User: How can a small protein grip a helical surface where greasy side chains lie among charged and polar ones? My target is an AAA family ATPase from Actinomycetes, possibly just one domain.

Target: MIVWINGPFGGGKTTLATTLRNELPGAVVTDPEEIGFVLRQVFPGKYADFQDNPAWRPLVAQLVIHCHRENGGRPVLVPMTLLRRSYAAEIHDAVRTTGVPLRHLLLHARPDTVAARIDTDPEYPGDEARSAKVRAFRRGRLPRYTEAFADWLAADAEVIDTTGLAPRQVADRALELLATGGPEGGGR

Starting 66-residue minibinder: DDEEERRRGFSEEQRERVRRMRREVYEVSGSRDAVDLLREVYRQSENGDLSKVDKIYKFLQRLFSR

Backbone model:
């Protein structure tokens, strides 16, 4: 299966992916952001968000399908914020067309909880100027998340409300969902 | 076409190299989207400069190679 781990910036996606990699047999993590960074280098200034580049979405889909094949059908974990319904449809439907099971997990929290997590995260310990820039960027993106959650994510994803949960509790909820909800592997 | 590529400053050897890159990208990826990205970067390249084409080629090879 491919497990897409969605959520707001600072919502704990990478922490969950790391924990699930350690606990799901043979699971691997893939990073679609690298495609975006290379596209930004080759097409500088063309797209404010590299997800808007028409090459990014198809290449991400092909990458995660390739990783799943190379991993012998074992879990591929994809921690990536994906807030545009049409972009998610492009990627997720391309994966589903191959017959590979796709699970869309959403790490949700109330906006004030996410803001507090952003404010207390020392993204670059010892470099406060850079950490402050990252915090401002993440806070500036919170309204996009709130809109997407209300518009389509709440209905499209398997939602984990992380408000008030420690990372271990979030991981336990994710493991429970993955054990019971899979199209082929929903058995106990 | 060949004449348009010559006007952008690409030698026959460079044009042949780009054709090989396109074949090799398809062989490792099975992806028309990956090949189309390489083609689009080449269309935007001028003055005989393949540096961006080389960058994308190496990147796509790394992503899809064993």
């Amino acid at each position: 299966m491919i497990v897409w781990i969605n959520g707001p910036f600072g919502g704990g996606k990478t922490t969950l992916a790391t924990t699930l990699r350690n606990e799901l047999p043979g699971a691997v993590v893939t990073d679609p952001e690298e495609i975006g960074f290379v596209l930004r280098q080759v097409f500088p200034g063309k797209y404010a968000d590299f997800q808007d580049n028409p090459a990014w979405r198809p290449l991400v889909a092909q990458l995660v399908i390739h990783c799943h094949r190379e991993n012998g059908g074992r879990p591929v974990l994809v921690p990536m914020t994906l807030l545009r319904r049409s972009y998610a449809a492009e990627i997720h439907d391309a994966v589903r067309t191959t017959g590979v099971p796709l699970r869309h997990l959403l790490l949700h929290a109330r906006p004030d909880t996410v803001a507090a997590r952003i404010d207390t995260d020392p993204e670059y310990p010892g470099d406060e100027a850079r950490s402050a820039k990252v915090r401002a960027f993440r806070r500036g993106r919170l309204p996009r998340y709130t809109e997407a959650f209300a518009d389509w994510l709440a209905a499209d994803a398997e939602v984990i409300d992380t408000t008030g949960l420690a990372p271990r509790q979030v991981a336990d909820r994710a493991l429970e969902l993955l054990a019971t909800g899979g199209p082929e592997g929903g058995g106990r | 076409d060949d004449e348009e590529e010559r006007r952008r400053g690409f030698s026959e050897e460079q044009r042949e190299r780009v054709r090989r890159m396109r074949r090799e990208v398809y062989e490792v990826s099975g992806s028309r989207d990956a090949v189309d990205l390489l083609r689009e970067v080449y269309r935007q390249s001028e003055n005989g400069d393949l540096s961006k084409v080389d960058k994308i080629y190496k990147f796509l090879q790394r992503l899809f190679s064993r």

Model: It has to shield nonpolar surface from water without leaving buried polar groups unpaired. All structures and binding changes here are computed, not measured.

User: Each variant builds on the template, the best design so far. Binder Leu63, in helix 4, touches target Ile35 and Leu63. Is Leu63→Ile likely to harm binding?

Model: No, it is likely beneficial, and becomes the template. Isoleucine keeps both partners, while binder Leu60 and Phe64 gain target Leu59, and binder Lys55 gains target Val42. Branching nearer the backbone may seat the helix better.

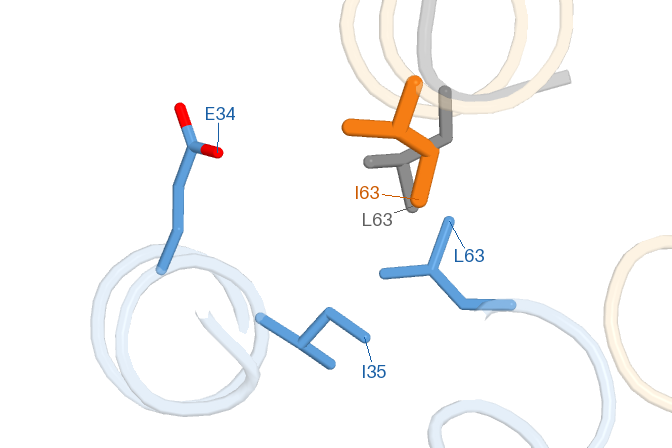
Leu63→Ile, with the old side chain gray, the new one orange, and target Glu34, Ile35 and Leu63 blue. Here and below, any dashes link polar atoms that lie close in one sampled model; only those that persist from model to model count as bonds in the text.

User: With that isoleucine against target Ile35 and Leu63, does Ile63→Trp hold on as well?

Model: No, it is predicted to hold less well. Tryptophan reaches target Thr30 and hydrogen-bonds to the target's Leu63 backbone, but leaves Ile35. It probably outgrows this spot.

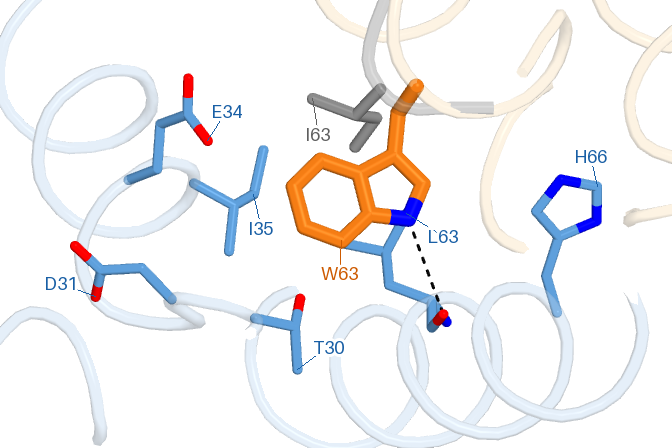
Ile63→Trp near target Thr30, Ile35 and Leu63.

User: Binder Leu37, in helix 3, meets target Leu39, and terminal Arg66 grazes target His66 and Glu70. Does Leu37→Tyr/Arg66→Val bind more tightly?

Model: No; predicted binding is far weaker, with no reliable placement of the binder. Tyrosine may crowd the interface, but either change could be responsible.

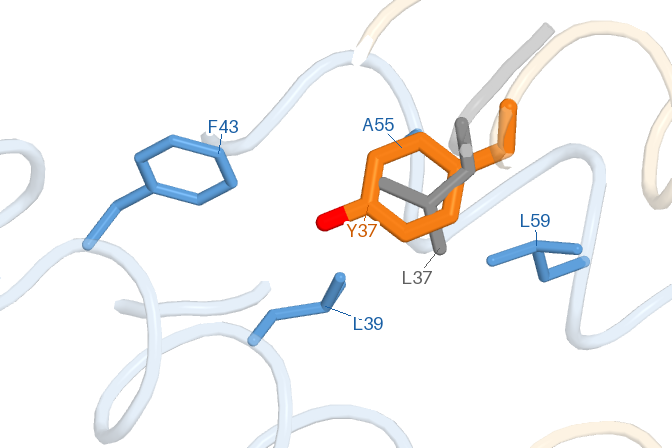
Leu37→Tyr near target Leu39, Phe43 and Leu59.

User: In helix 4, binder Ile56 touches target Val42, while Phe64 lies against target Leu59, Gln62, Leu63 and His66. Does Ile56→Trp/Phe64→Leu strengthen binding?

Model: No, modelled binding weakens sharply, and the docking becomes uncertain. Added bulk at 56 and the missing ring at 64 are both plausible causes.

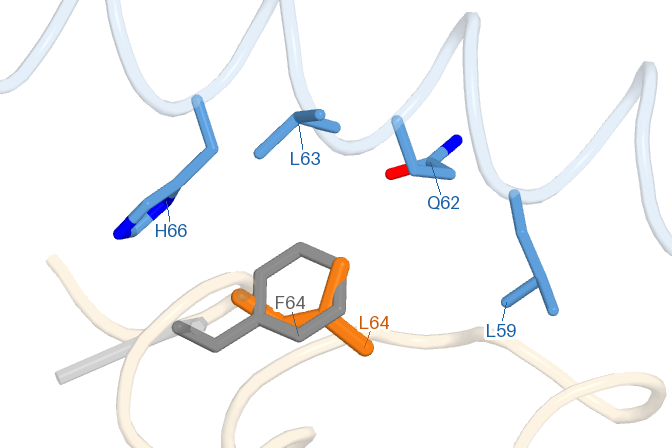
Phe64→Leu beside target Leu59, Gln62, Leu63 and His66.

User: Binder Leu60, a turn from Phe64, also touches target Leu59. Is Leu60→Lys/Phe64→Gly likely to be harmful?

Model: Yes, likely very harmful. No dependable complex emerges, perhaps because two hydrophobic contacts go at once.

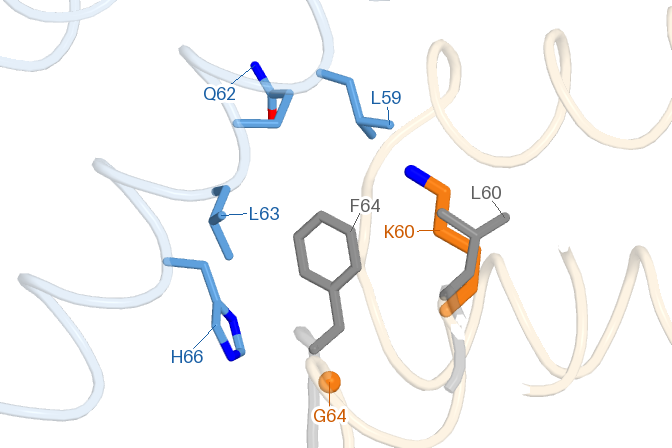
Leu60→Lys/Phe64→Gly overlaid on the template's pose, near target Leu59, Gln62, Leu63 and His66.

User: Also in helix 4, binder Lys52 hydrogen-bonds to the backbone of target Val42, and Phe59 covers target Glu34, Ile35 and Val38. Does Lys52→Met/Phe59→His hold on as well?

Model: Yes, about as well in the prediction, so the template stays. Methionine brushes target Gln41, and histidine keeps only target Val38. New hydrogen bonds elsewhere, to target Gln62 and His66, may compensate, or the lost contacts may matter little.

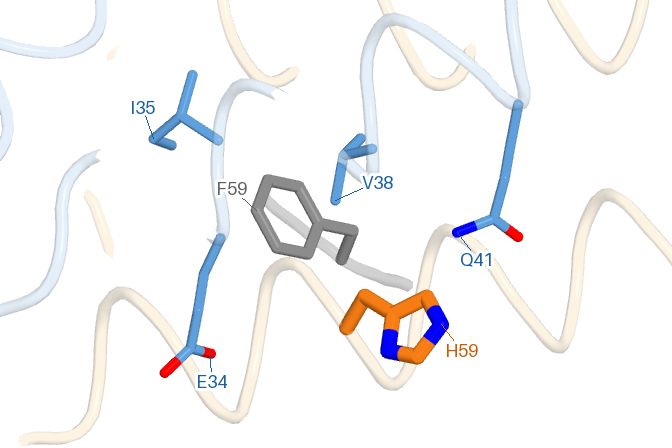
Phe59→His near target Glu34, Ile35, Val38 and Gln41.

User: Binder Phe59 and Phe64 cover the patches around target Ile35 and Leu63, respectively. Does Phe59→Tyr/Phe64→Ile bind more tightly?

Model: No; computed binding is much weaker, without a trustworthy arrangement. Losing Phe64 is a recurring suspect, though this pair cannot isolate it.

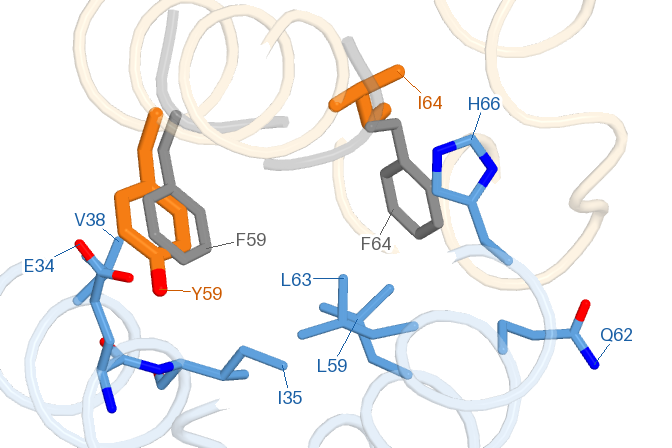
Phe59→Tyr/Phe64→Ile overlaid on the template's pose, near target Ile35, Val38, Leu63 and His66.

User: Binder Ala34, in helix 3, just reaches target Leu59. Does Ala34→Tyr bring stronger binding?

Model: No, predicted binding weakens greatly. Tyrosine rests on target Leu59 and hydrogen-bonds to its backbone, but binder Asp33 loses target Pro58, and binder Val41 loses target Phe43. The ring may wedge the helix out of position.

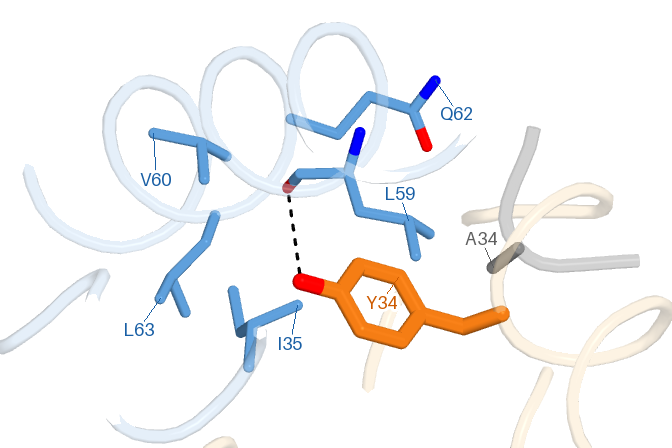
Ala34→Tyr near target Leu59, Gln62 and Leu63.

User: Is Phe59→Gly, removing the ring over target Glu34, Ile35 and Val38, likely to be harmful?

Model: No, likely beneficial, and it is carried forward. Glycine hardly reaches target Val38, and hydrogen bonds to target Gln41 and Val42 disappear, while binder Ile63 gains target Glu34. These contacts do not readily explain the improvement.

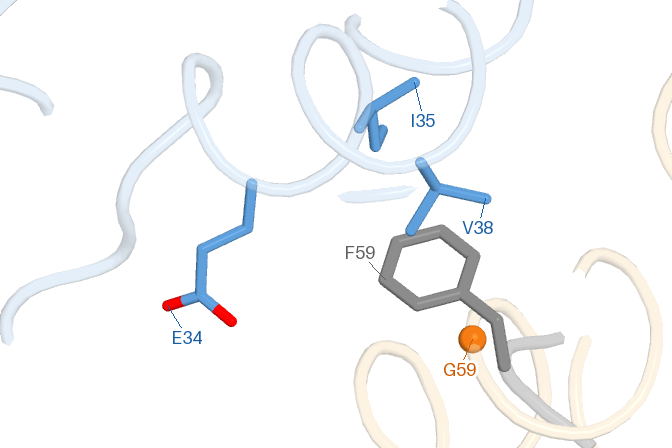
Phe59→Gly beside target Glu34, Ile35 and Val38.

User: Binder Val28, in helix 2, skims target His66, and Ile56 rests on target Val42. Does Val28→Leu/Ile56→Met hold on as well?

Model: No, it is expected to hold less well. Leucine still only skims target His66, while methionine adds target Val38. Immobilizing its flexible chain might cost more than that contact returns, though neither change is tested alone.

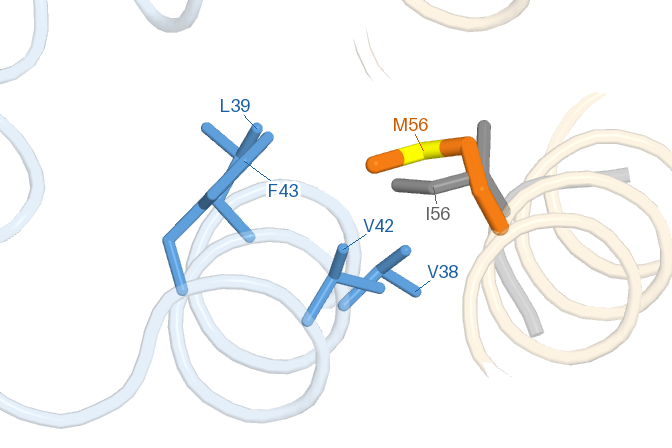
Ile56→Met near target Val38, Leu39, Val42 and Phe43.

User: Binder Phe64 now contacts target Gln62, Leu63 and His66, and its backbone hydrogen-bonds to that histidine. Does Phe64→Arg bind more tightly?

Model: No; modelled binding is far weaker, with no convincing docked structure. This lone change suggests that the phenyl ring is an anchor that a flexible, charged chain cannot replace.

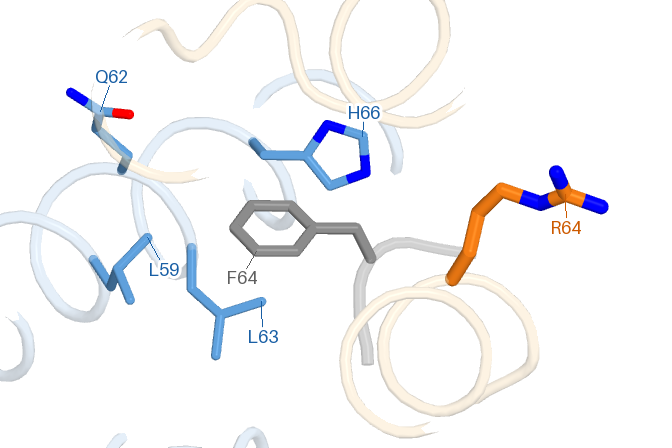
Phe64→Arg overlaid on the template's pose, beside target Gln62, Leu63 and His66.

User: Binder Ser31, in a loop, hydrogen-bonds to target Gln62, which Phe64 also touches. Does Ser31→Thr/Phe64→Glu strengthen binding?

Model: No, predicted binding falls steeply, and the binder's position is unclear. Threonine's share is unknown, but charge of either sign seems unsuited to position 64.

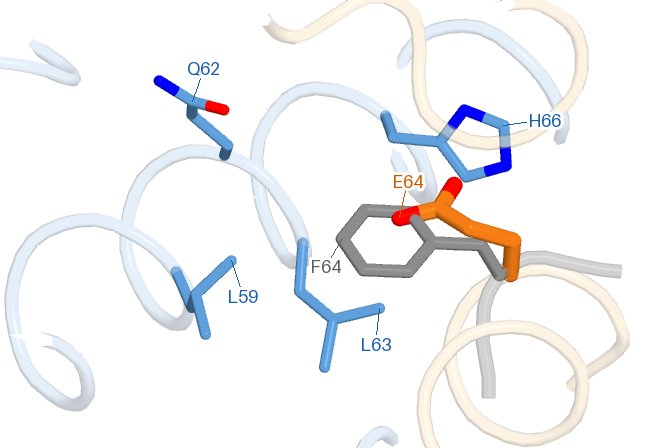
Phe64→Glu overlaid on the template's pose, beside target Gln62, Leu63 and His66.

User: Like Ser31, binder Asp33 in helix 3 hydrogen-bonds to target Gln62; it also touches target Pro58. Is Ser31→Ala/Asp33→Pro likely to be harmful?

Model: No, likely beneficial, and both enter the template. The hydrogen bonds go, but alanine sits against target Gln62, and proline against target Pro58, Leu59 and Gln62. Proline often suits a helix's first turn, so rigidity and nonpolar contact may both help, though the credit belongs to the pair.

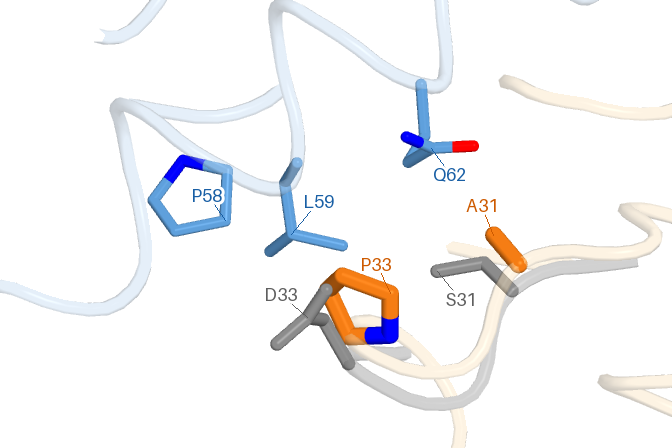
Ser31→Ala/Asp33→Pro beside target Pro58, Leu59 and Gln62.

User: Binder Arg62, in helix 4, forms a salt bridge with target Glu34, and Ile63 touches target Glu34, Ile35 and Leu63. Does Arg62→Val/Ile63→Phe hold on as well?

Model: No, its predicted hold is much poorer. Valine makes no lasting contact, and phenylalanine trades target Leu63 for Val38. Both the broken bridge and the larger side chain at 63 could contribute.

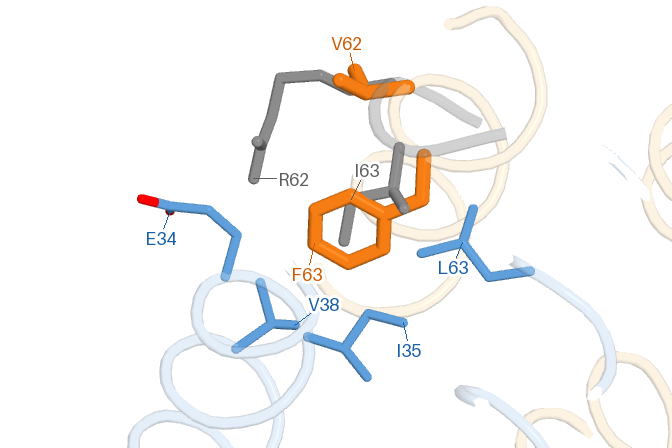
Arg62→Val/Ile63→Phe near target Glu34, Ile35, Val38 and Leu63.

User: Binder Ala34 grazes target Leu59, while Arg66 currently lacks a steady partner. Does Ala34→Phe/Arg66→Tyr bind more tightly?

Model: No; computed binding is weaker. Tyrosine meets target Cys67 and Glu70, and binder Leu60 gains contacts, but phenylalanine only grazes target Leu59, and binder Leu37 loses target Leu39. Bulk at 34 may again disturb helix 3.

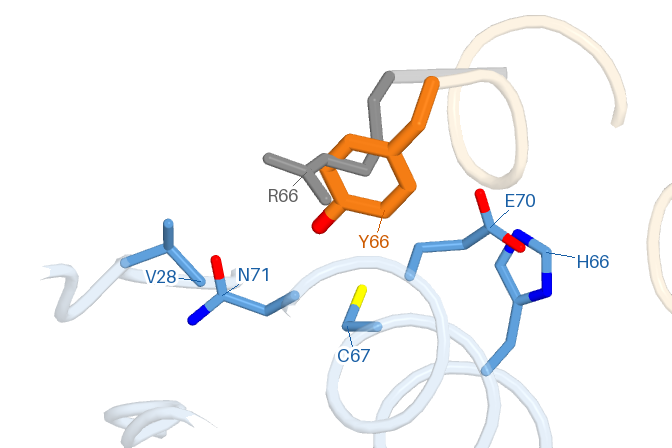
Arg66→Tyr near target His66, Cys67 and Glu70.

User: Binder Gln44, in helix 3, brushes target Phe43, and Ile56 touches target Val42. Does Gln44→Glu/Ile56→Ala bring stronger binding?

Model: Yes, stronger binding is predicted, and both are kept. Binder Glu44 and Glu40 form salt bridges with target Lys46, and Glu40 also lies against target Phe43. Alanine lightly touches target Val38 and Val42. Charge pairing plausibly helps, though the smaller residue at 56 may too.

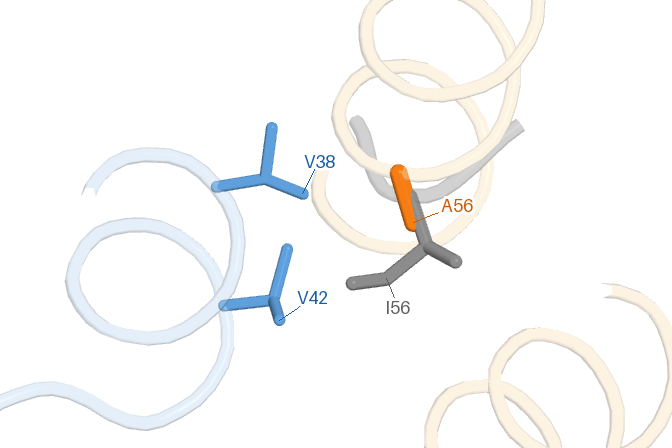
Ile56→Ala beside target Val38 and Val42.

User: Which design is best overall?

Model: The one carrying Ser31→Ala/Asp33→Pro/Gln44→Glu/Ile56→Ala/Phe59→Gly/Leu63→Ile. It is predicted to bind far better than the start, with a confidently modelled interface.

Final sequence: DDEEERRRGFSEEQRERVRRMRREVYEVSGARPAVDLLREVYRESENGDLSKVDKAYKGLQRIFSR

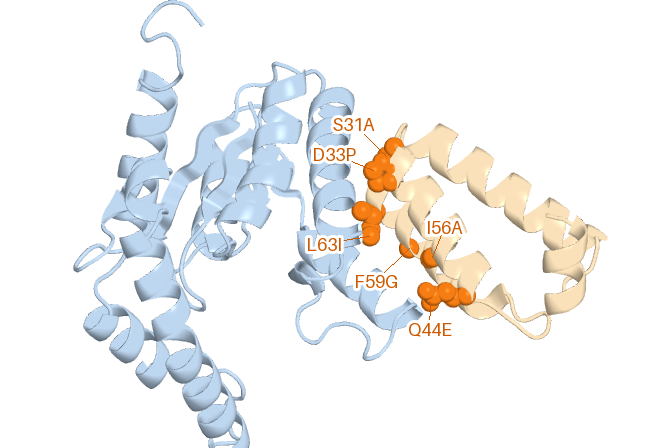
The final complex, with the target pale blue, the binder pale orange, and side chains that differ from the start as orange spheres.

User: What does this target want from a binder?

Model: The predictions favor a hydrophobic center with charge pairs at its edges. Binder Phe64 appears to anchor it against target Gln62, Leu63 and His66, since every variant replacing it fares far worse. At binder position 63, isoleucine best suits target Ile35 and Leu63. Binder Leu37 and Val41 supply aliphatic cover for target Leu39, Val42, Phe43 and Leu59, while compact Ala31 and Pro33 fit around target Gln62 and Pro58.

At the edges, binder Glu40 and Glu44 pair with target Lys46, and in the final model binder Arg66 pairs with target Glu34. The predictions also favor small residues at binder positions 34, 59 and possibly 56. They argue against aromatic rings at 34 or 63, charge at 64, and adding bulk merely to make more contacts.